Scientist: The target is a PemK/MazF family toxin of a type II toxin-antitoxin system, from an unclassified Devosia: MKRGDVVIVALPGDLGKPRPALVLQSDLYAETSSVTVVPITSTIIAGSSVRVSLQPTRENGLRDASQIMTDKVTTVPRSKIGQVAGAVDETTMQSLTSRLALFLGFV

The starting binder is an antibody Fv: VH: QVQLVQSGAEVKKPGASVKVSCKASGYTFTEYNIVWVRQAPGQGLEWMGDLRADSGGAFYSENFKGRVTMTRDTSTSTVYMELSSLRSEDTAVYYCARKYKDDFYLDHWGQGTLVTVSS VL: DIQMTQSPSSLSASVGDRVTITCQASQDIVGTLSWYQQKPGKAPKLLIYYADELEDGVPSRFSGSGSGQDYTLTISSLQPEDFATYYCLQINLTGTTFGQGTKLEIK

Where do they meet?

Colleague: The site includes target strand residues Ile8, Pro18, Pro20 and Ala85, a nonpolar patch covered by heavy Phe104 and light Leu93. Around it, heavy Asp50 pairs with target Arg63, heavy Asp103 pairs with target Lys17, and heavy Asp102 hydrogen-bonds to target Thr41, Ser42 and Thr43. Binder residues are marked heavy or light, and numbering is sequential along each chain. All structures and effects here are computed, not measured, resting on how a structure prediction rates the interface.

Scientist: Is this binder improved by heavy Y100R/light T94I?

Colleague: It appears so in the prediction, and this becomes the working design. In CDR-L3, light Thr94 rests on target Ala85, while the larger, more hydrophobic isoleucine also reaches Gln83. In CDR-H3, heavy Tyr100 only grazes the target, and arginine finds no lasting contact. The added packing may explain the gain, though the two mutations aren't separated.

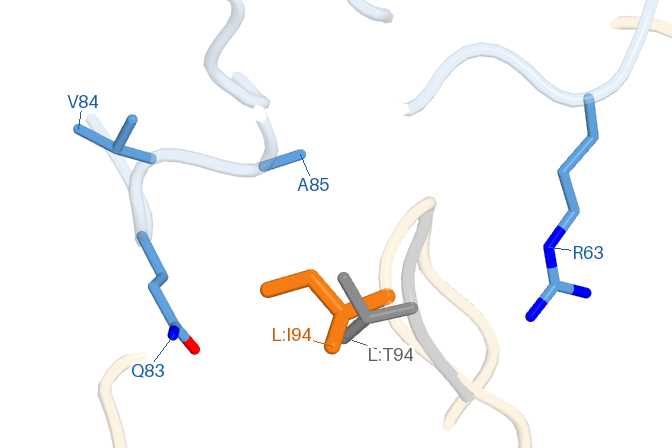
Light T94I near target Arg63, Gln83 and Ala85, with the old side chain gray, the new one orange and target residues blue. Throughout, dashed lines are the polar contacts of just the one model drawn; the description keeps to bonds found in a majority of the models.

Scientist: Briefly, what is the expected effect of light N92D/G95E on binding?

Colleague: It's expected to enhance binding, so both mutations join the working design. These CDR-L3 positions make only glancing contacts before and after: light Asp92 with target Ile8, and light Glu95 with target Arg63. Extra negative charge may suit that arginine's surroundings, but no new salt bridge accounts for the gain.

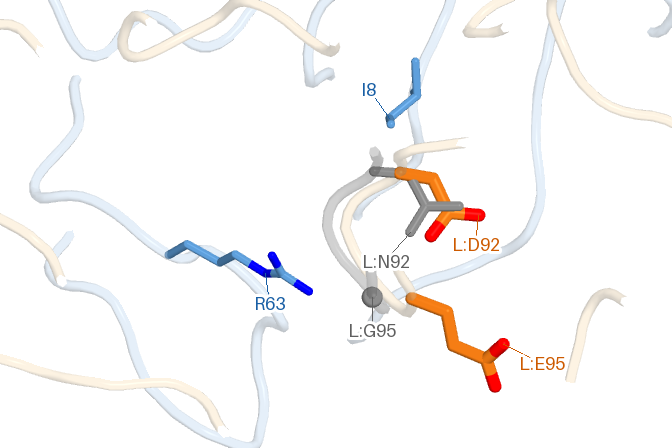
Light N92D/G95E with target Ile8 and Arg63.

Scientist: After heavy D102E/F104H, how well does it bind?

Colleague: Probably far less well. In CDR-H3, the longer heavy Glu102 keeps hydrogen bonds to target Thr41 and Ser42 and adds a salt bridge to Arg19. But where heavy Phe104 covers target Ile8, Pro18 and Pro20, histidine holds only Pro18. I suspect a smaller, polar ring serves that patch poorly.

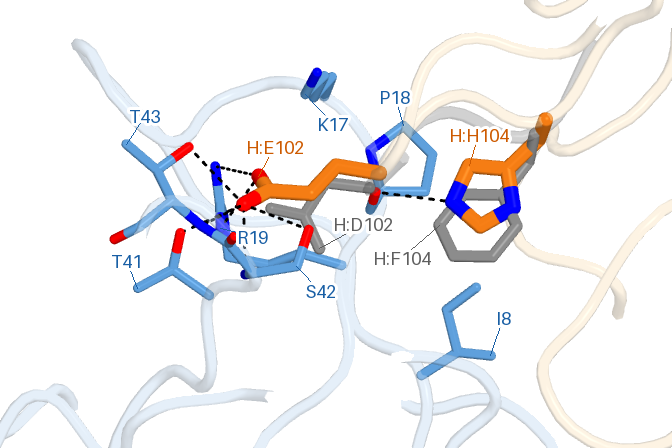
Heavy D102E/F104H with target Ile8, Pro18, Arg19 and Ser42.

Scientist: What does heavy F104Y/light I94Y do to affinity?

Colleague: It lowers predicted affinity sharply. Heavy Tyr104 keeps only Pro18 of the target's patch, and light Tyr94 leaves target Gln83 and Ala85 for Arg58 and Arg63. The pose shifts, perhaps to accommodate the added bulk.

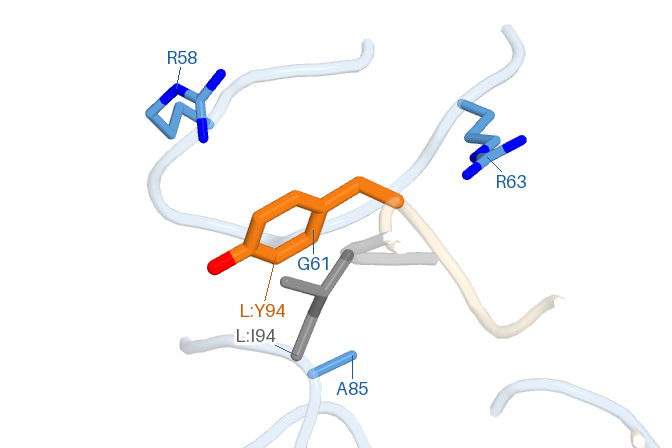
Light I94Y, with the old binder laid onto the new pose, near target Arg58, Arg63 and Ala85.

Scientist: I'm thinking about heavy F59I/F104M. Worth it?

Colleague: Probably not; binding is predicted to fall a long way. Heavy Ile59, in CDR-H2, still lies against target Arg63, and heavy Met104 keeps target Ile8 and Pro18 but misses Pro20. Both replacements are hydrophobic, which suggests that a flat ring's shape matters at one or both positions.

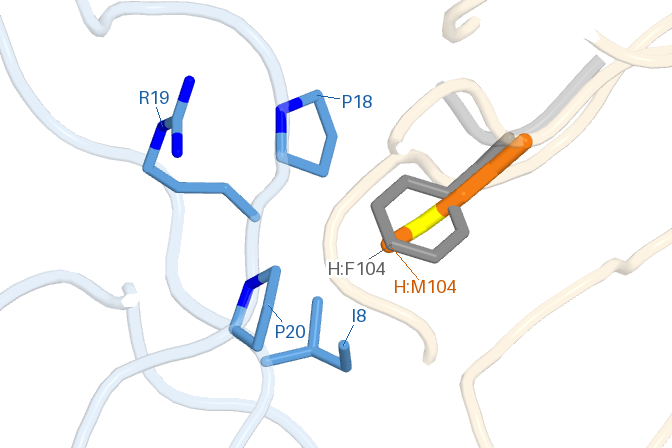
Heavy F104M with target Ile8, Pro18 and Pro20.

Scientist: Does heavy D103A/light E95K improve the binder?

Colleague: It appears not; predicted binding worsens. Alanine removes the salt bridge from heavy Asp103 to target Lys17, and light Lys95 puts a positive charge near target Arg63, still only brushing it. Either change could weaken the attraction to these basic target residues.

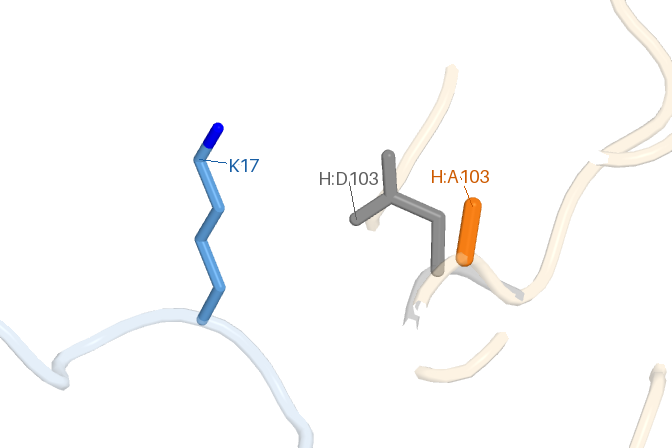
Heavy D103A with target Lys17.

Scientist: What's the short answer on light V30I/Y50F?

Colleague: It's expected to diminish binding greatly. Light Val30, in CDR-L1, fits against target Ile8 and Lys80 through Gly82, while light Tyr50, in CDR-L2, lies on target Lys17 and Pro18. The mutant can't be placed reliably, so crowding by isoleucine or a need for the tyrosine hydroxyl are only guesses.

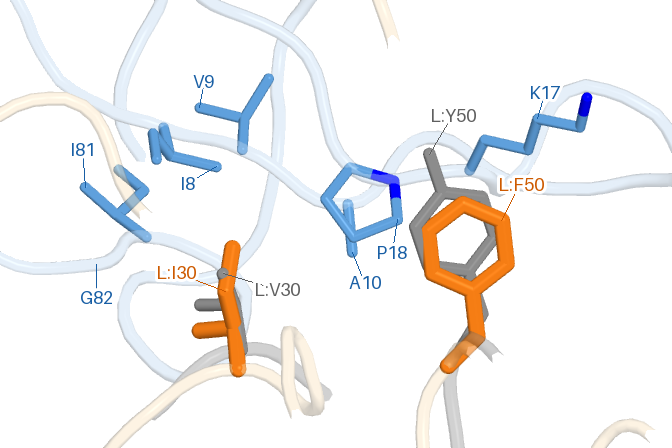
Light V30I/Y50F with target Ile8, Lys17, Pro18 and Gly82.

Scientist: How well does it bind after heavy D102E/light E95D?

Colleague: Probably about as well as before, and the working design stays. Heavy Glu102 again reaches target Arg19, and light Asp95 gains a hydrogen bond to target Gln83. However, heavy Asn33 loses target Asp64 and heavy Phe104 loses target Pro20, so gains and losses may cancel. Glutamate being tolerated here points toward the histidine as the problem in heavy D102E/F104H.

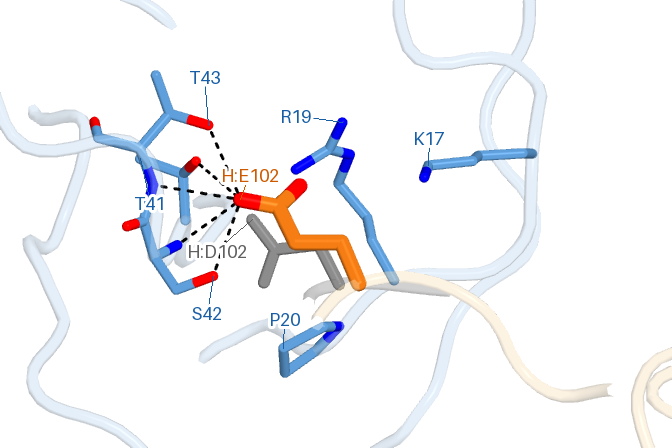
Heavy D102E with target Lys17, Arg19 and Thr41 through Thr43.

Scientist: What happens to affinity with heavy F59V/F104R?

Colleague: It's predicted to drop steeply, with no trustworthy pose to inspect. The mutant gives up the rings that lie on target Arg63 and the nonpolar patch. Valine offers less surface, and burying arginine's charge against that patch would plausibly be costly.

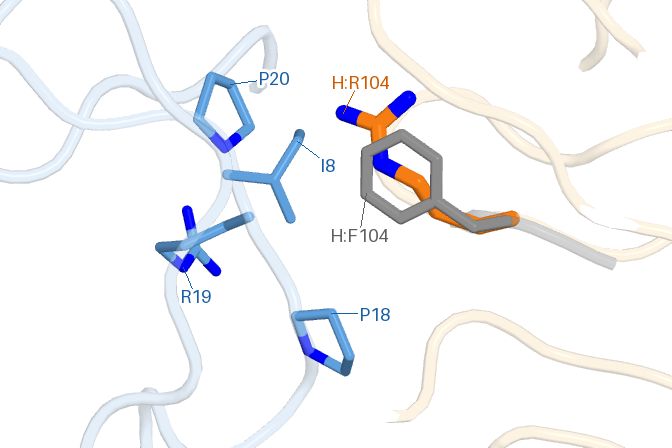
Heavy F104R with target Ile8, Pro18, Arg19 and Pro20.

Scientist: Would heavy F104Y/light Y50H be worthwhile?

Colleague: Probably not; a large fall in binding is predicted. Light His50 keeps the tyrosine's partners, target Lys17 and Pro18, but heavy Tyr104 loses target Pro20, and heavy Arg100 comes close to the likewise positive Lys17. The hydroxyl on heavy Tyr104 may fit the patch badly, with repulsion adding to the cost.

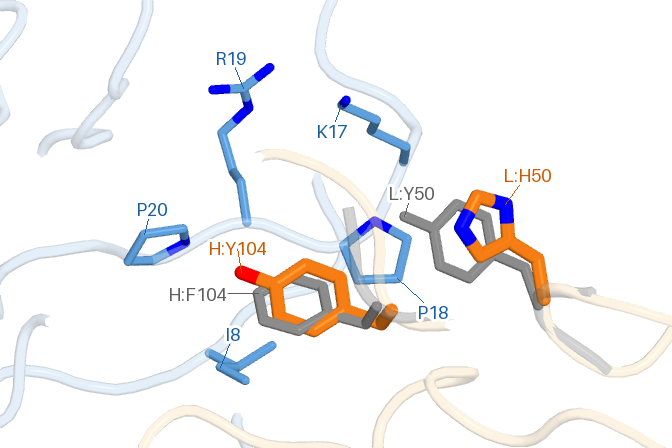
Heavy F104Y/light Y50H with target Ile8, Lys17, Pro18 and Pro20.

Scientist: Is light T32G/I94R an improvement?

Colleague: Apparently not; modelled binding weakens. Light Thr32, in CDR-L1, sits against target Pro18, which glycine hardly reaches. Light Arg94 keeps target Ala85 and hydrogen-bonds to its backbone, but gives up isoleucine's contact with Gln83. One hydrogen bond may not repay the packing lost at both places.

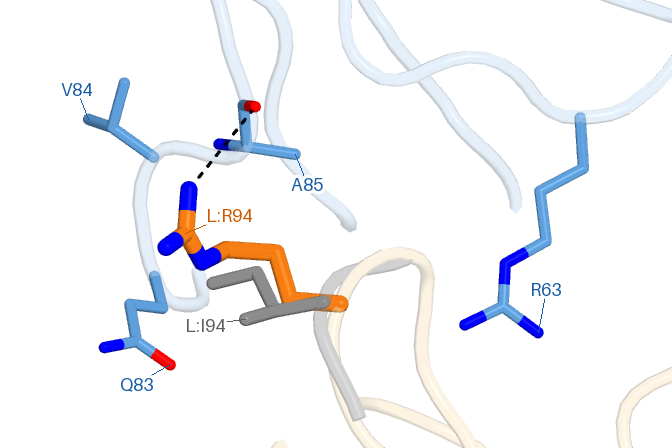
Light I94R with target Gln83, Val84 and Ala85.

Scientist: What should heavy F104Q/light D92E do?

Colleague: It's expected to weaken binding severely. No dependable pose emerges, so the new contacts are unknown. Light Asp92 only skims target Ile8, whereas heavy Phe104 spans much of the patch, which makes swapping its ring for a polar amide the likelier cause.

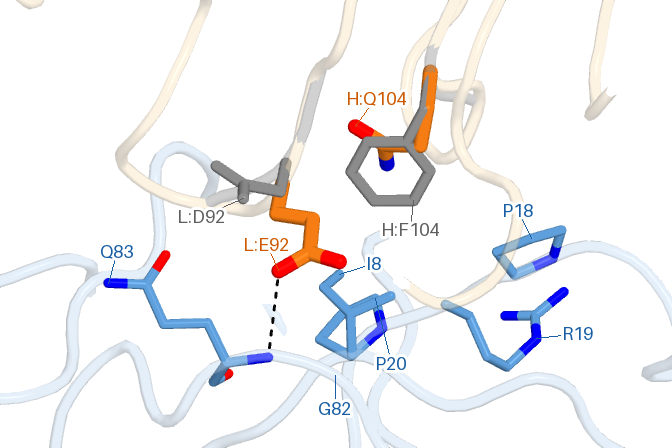
Heavy F104Q/light D92E with target Ile8, Pro18, Pro20 and Gln83.

Scientist: And how does it bind after heavy K101E/light I94M?

Colleague: Probably much less well, and its placement is uncertain. Heavy Lys101, in CDR-H3, lies against target Asp64, so glutamate could introduce repulsion. Methionine also replaces the branched side chain on target Gln83 and Ala85 with a more flexible one. Either could contribute.

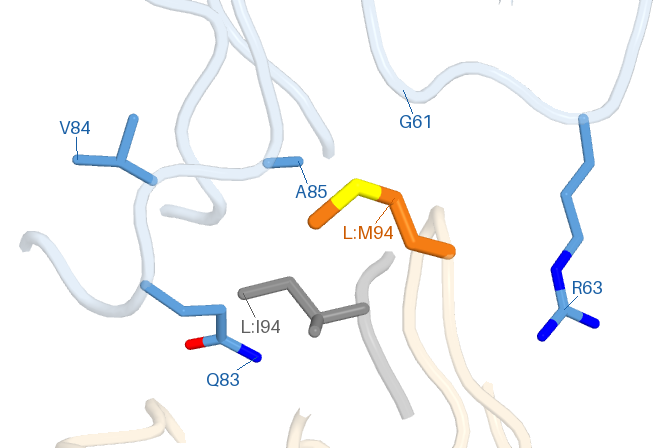
Light I94M with target Arg63, Gln83 and Ala85.

Scientist: What does heavy D102E/light Y50K do to affinity?

Colleague: It lowers computed affinity drastically, leaving no reliable pose. Since heavy Glu102 is tolerated in another mutant, I suspect light Lys50. It replaces the ring on target Lys17 and Pro18 with a charge that could repel that lysine.

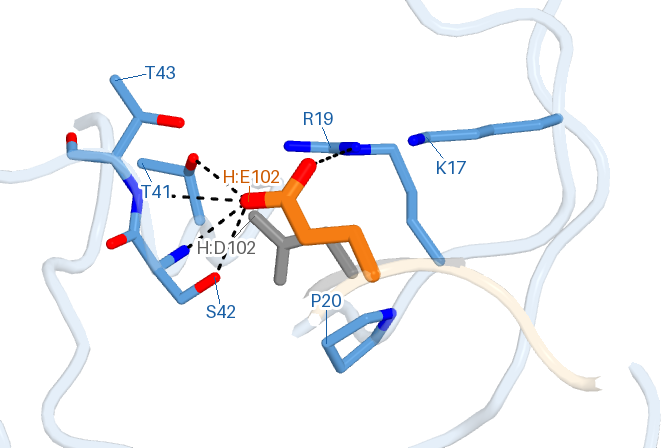
Heavy D102E with target Lys17, Arg19 and Ser42.

Scientist: How about light Y50S/T96V? Worth making?

Colleague: Probably not; binding is predicted to fall. Light Ser50 loses target Lys17 and scarcely reaches Pro18, presumably because it is too short. Light Val96, in CDR-L3, only grazes target Arg63, as threonine does. Some packing appears elsewhere, but heavy Phe104 slips off target Pro20.

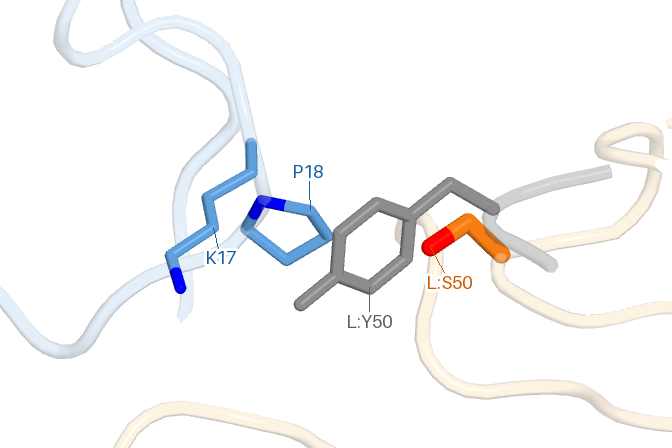
Light Y50S with target Lys17 and Pro18.

Scientist: Is the binder improved by light I94T/T96S?

Colleague: It appears not; predicted binding declines. The restored light Thr94 leaves target Gln83 and Ala85 for Gly61 and Arg63, while light Ser96 stays at the fringe of Arg63. This fits the earlier hint that light Ile94 packs usefully, though again it doesn't change alone.

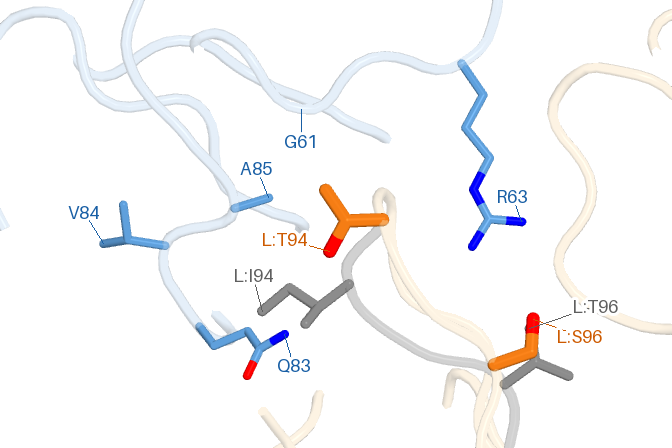
Light I94T/T96S with target Gly61, Arg63, Gln83 and Ala85.

Scientist: In short, what effect is expected from heavy R52F/F104Y?

Colleague: It's expected to diminish binding. In CDR-H2, heavy Phe52 still touches target Arg63 but cannot make arginine's hydrogen bond to its backbone, and the salt bridge from heavy Asp50 disappears too. Heavy Tyr104 again misses target Pro20. Those losses seem to outweigh any relief from removing one of two neighboring positive charges.

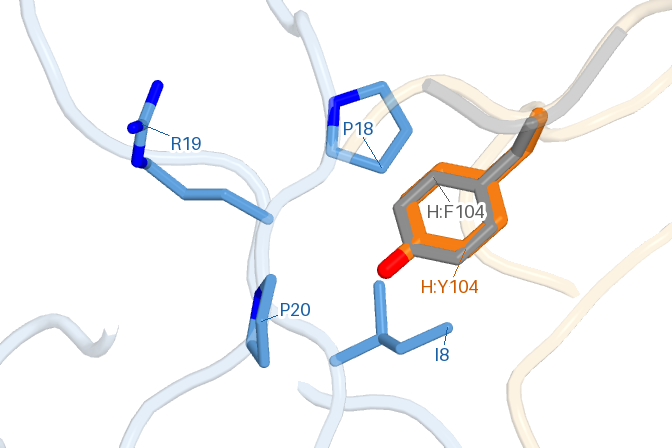
Heavy F104Y with target Ile8, Pro18 and Pro20.

Scientist: After heavy N33F/D54E, how well does it bind?

Colleague: Probably better than before, and both mutations enter the working design. In CDR-H1, heavy Phe33 trades asparagine's hydrogen bond to target Asp64 for packing against Arg63. Heavy Glu54, in CDR-H2, remains near the like charge of Asp64. Aromatic rings pack well against arginine, so that may be the gain, but neither mutation is tested alone.

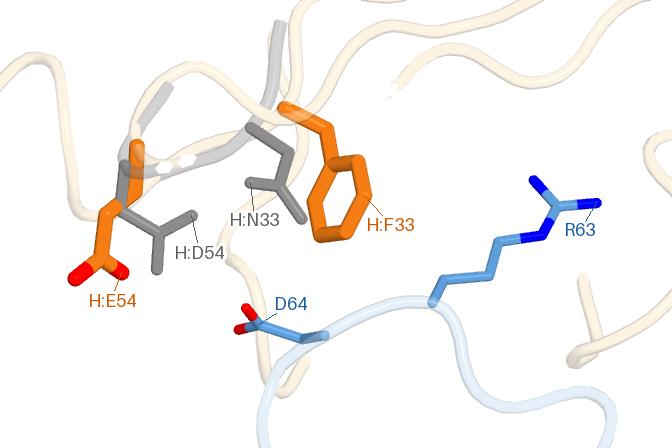
Heavy N33F/D54E with target Arg63 and Asp64.

Scientist: Which design is best overall?

Colleague: The one carrying heavy N33F/D54E/Y100R and light N92D/T94I/G95E. It has a confidently modelled interface and is predicted to bind far better than the start: VH: QVQLVQSGAEVKKPGASVKVSCKASGYTFTEYFIVWVRQAPGQGLEWMGDLRAESGGAFYSENFKGRVTMTRDTSTSTVYMELSSLRSEDTAVYYCARKRKDDFYLDHWGQGTLVTVSS VL: DIQMTQSPSSLSASVGDRVTITCQASQDIVGTLSWYQQKPGKAPKLLIYYADELEDGVPSRFSGSGSGQDYTLTISSLQPEDFATYYCLQIDLIETTFGQGTKLEIK

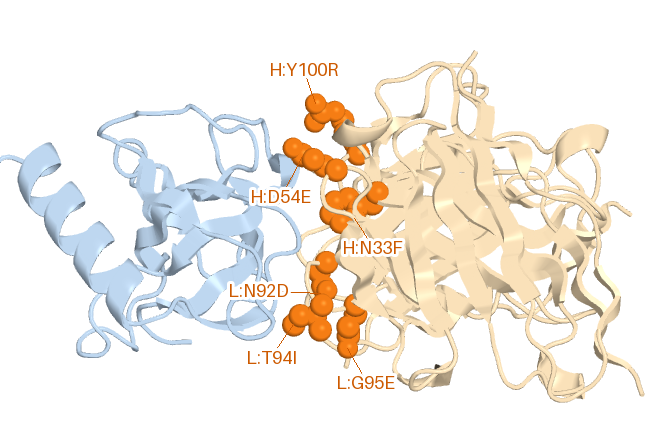
The whole final complex, with the target pale blue, the binder pale orange and side chains that differ from the start as orange spheres.

Scientist: So what does this target want from a binder?

Colleague: The mutations come in pairs, so preferences at single positions are inferences. The predictions favor close nonpolar packing on the target's strands: heavy Phe104 on Ile8 and Pro18, light Leu93 on Ile8, Pro20 and Ala85, and branched light Ile94 on Gln83 and Ala85. They also favor keeping light Tyr50 over target Lys17 and Pro18, supported by light Val30 and Thr32.

At target Arg63, they favor the rings of heavy Phe33 and Phe59, with heavy Asp50 supplying the opposite charge. Heavy Asp102 provides hydrogen bonding to target Ser42, and glutamate seems tolerable there.

Above all, they argue against replacing heavy Phe104 or light Tyr50, since every mutant that does so fares worse, even with another aromatic ring. They also discourage stripping the acid from heavy Asp103, or reversing a charge so that it matches nearby target Arg63 or Asp64. In these predictions, an extra hydrogen bond or salt bridge is no reason to give up packing on the strands.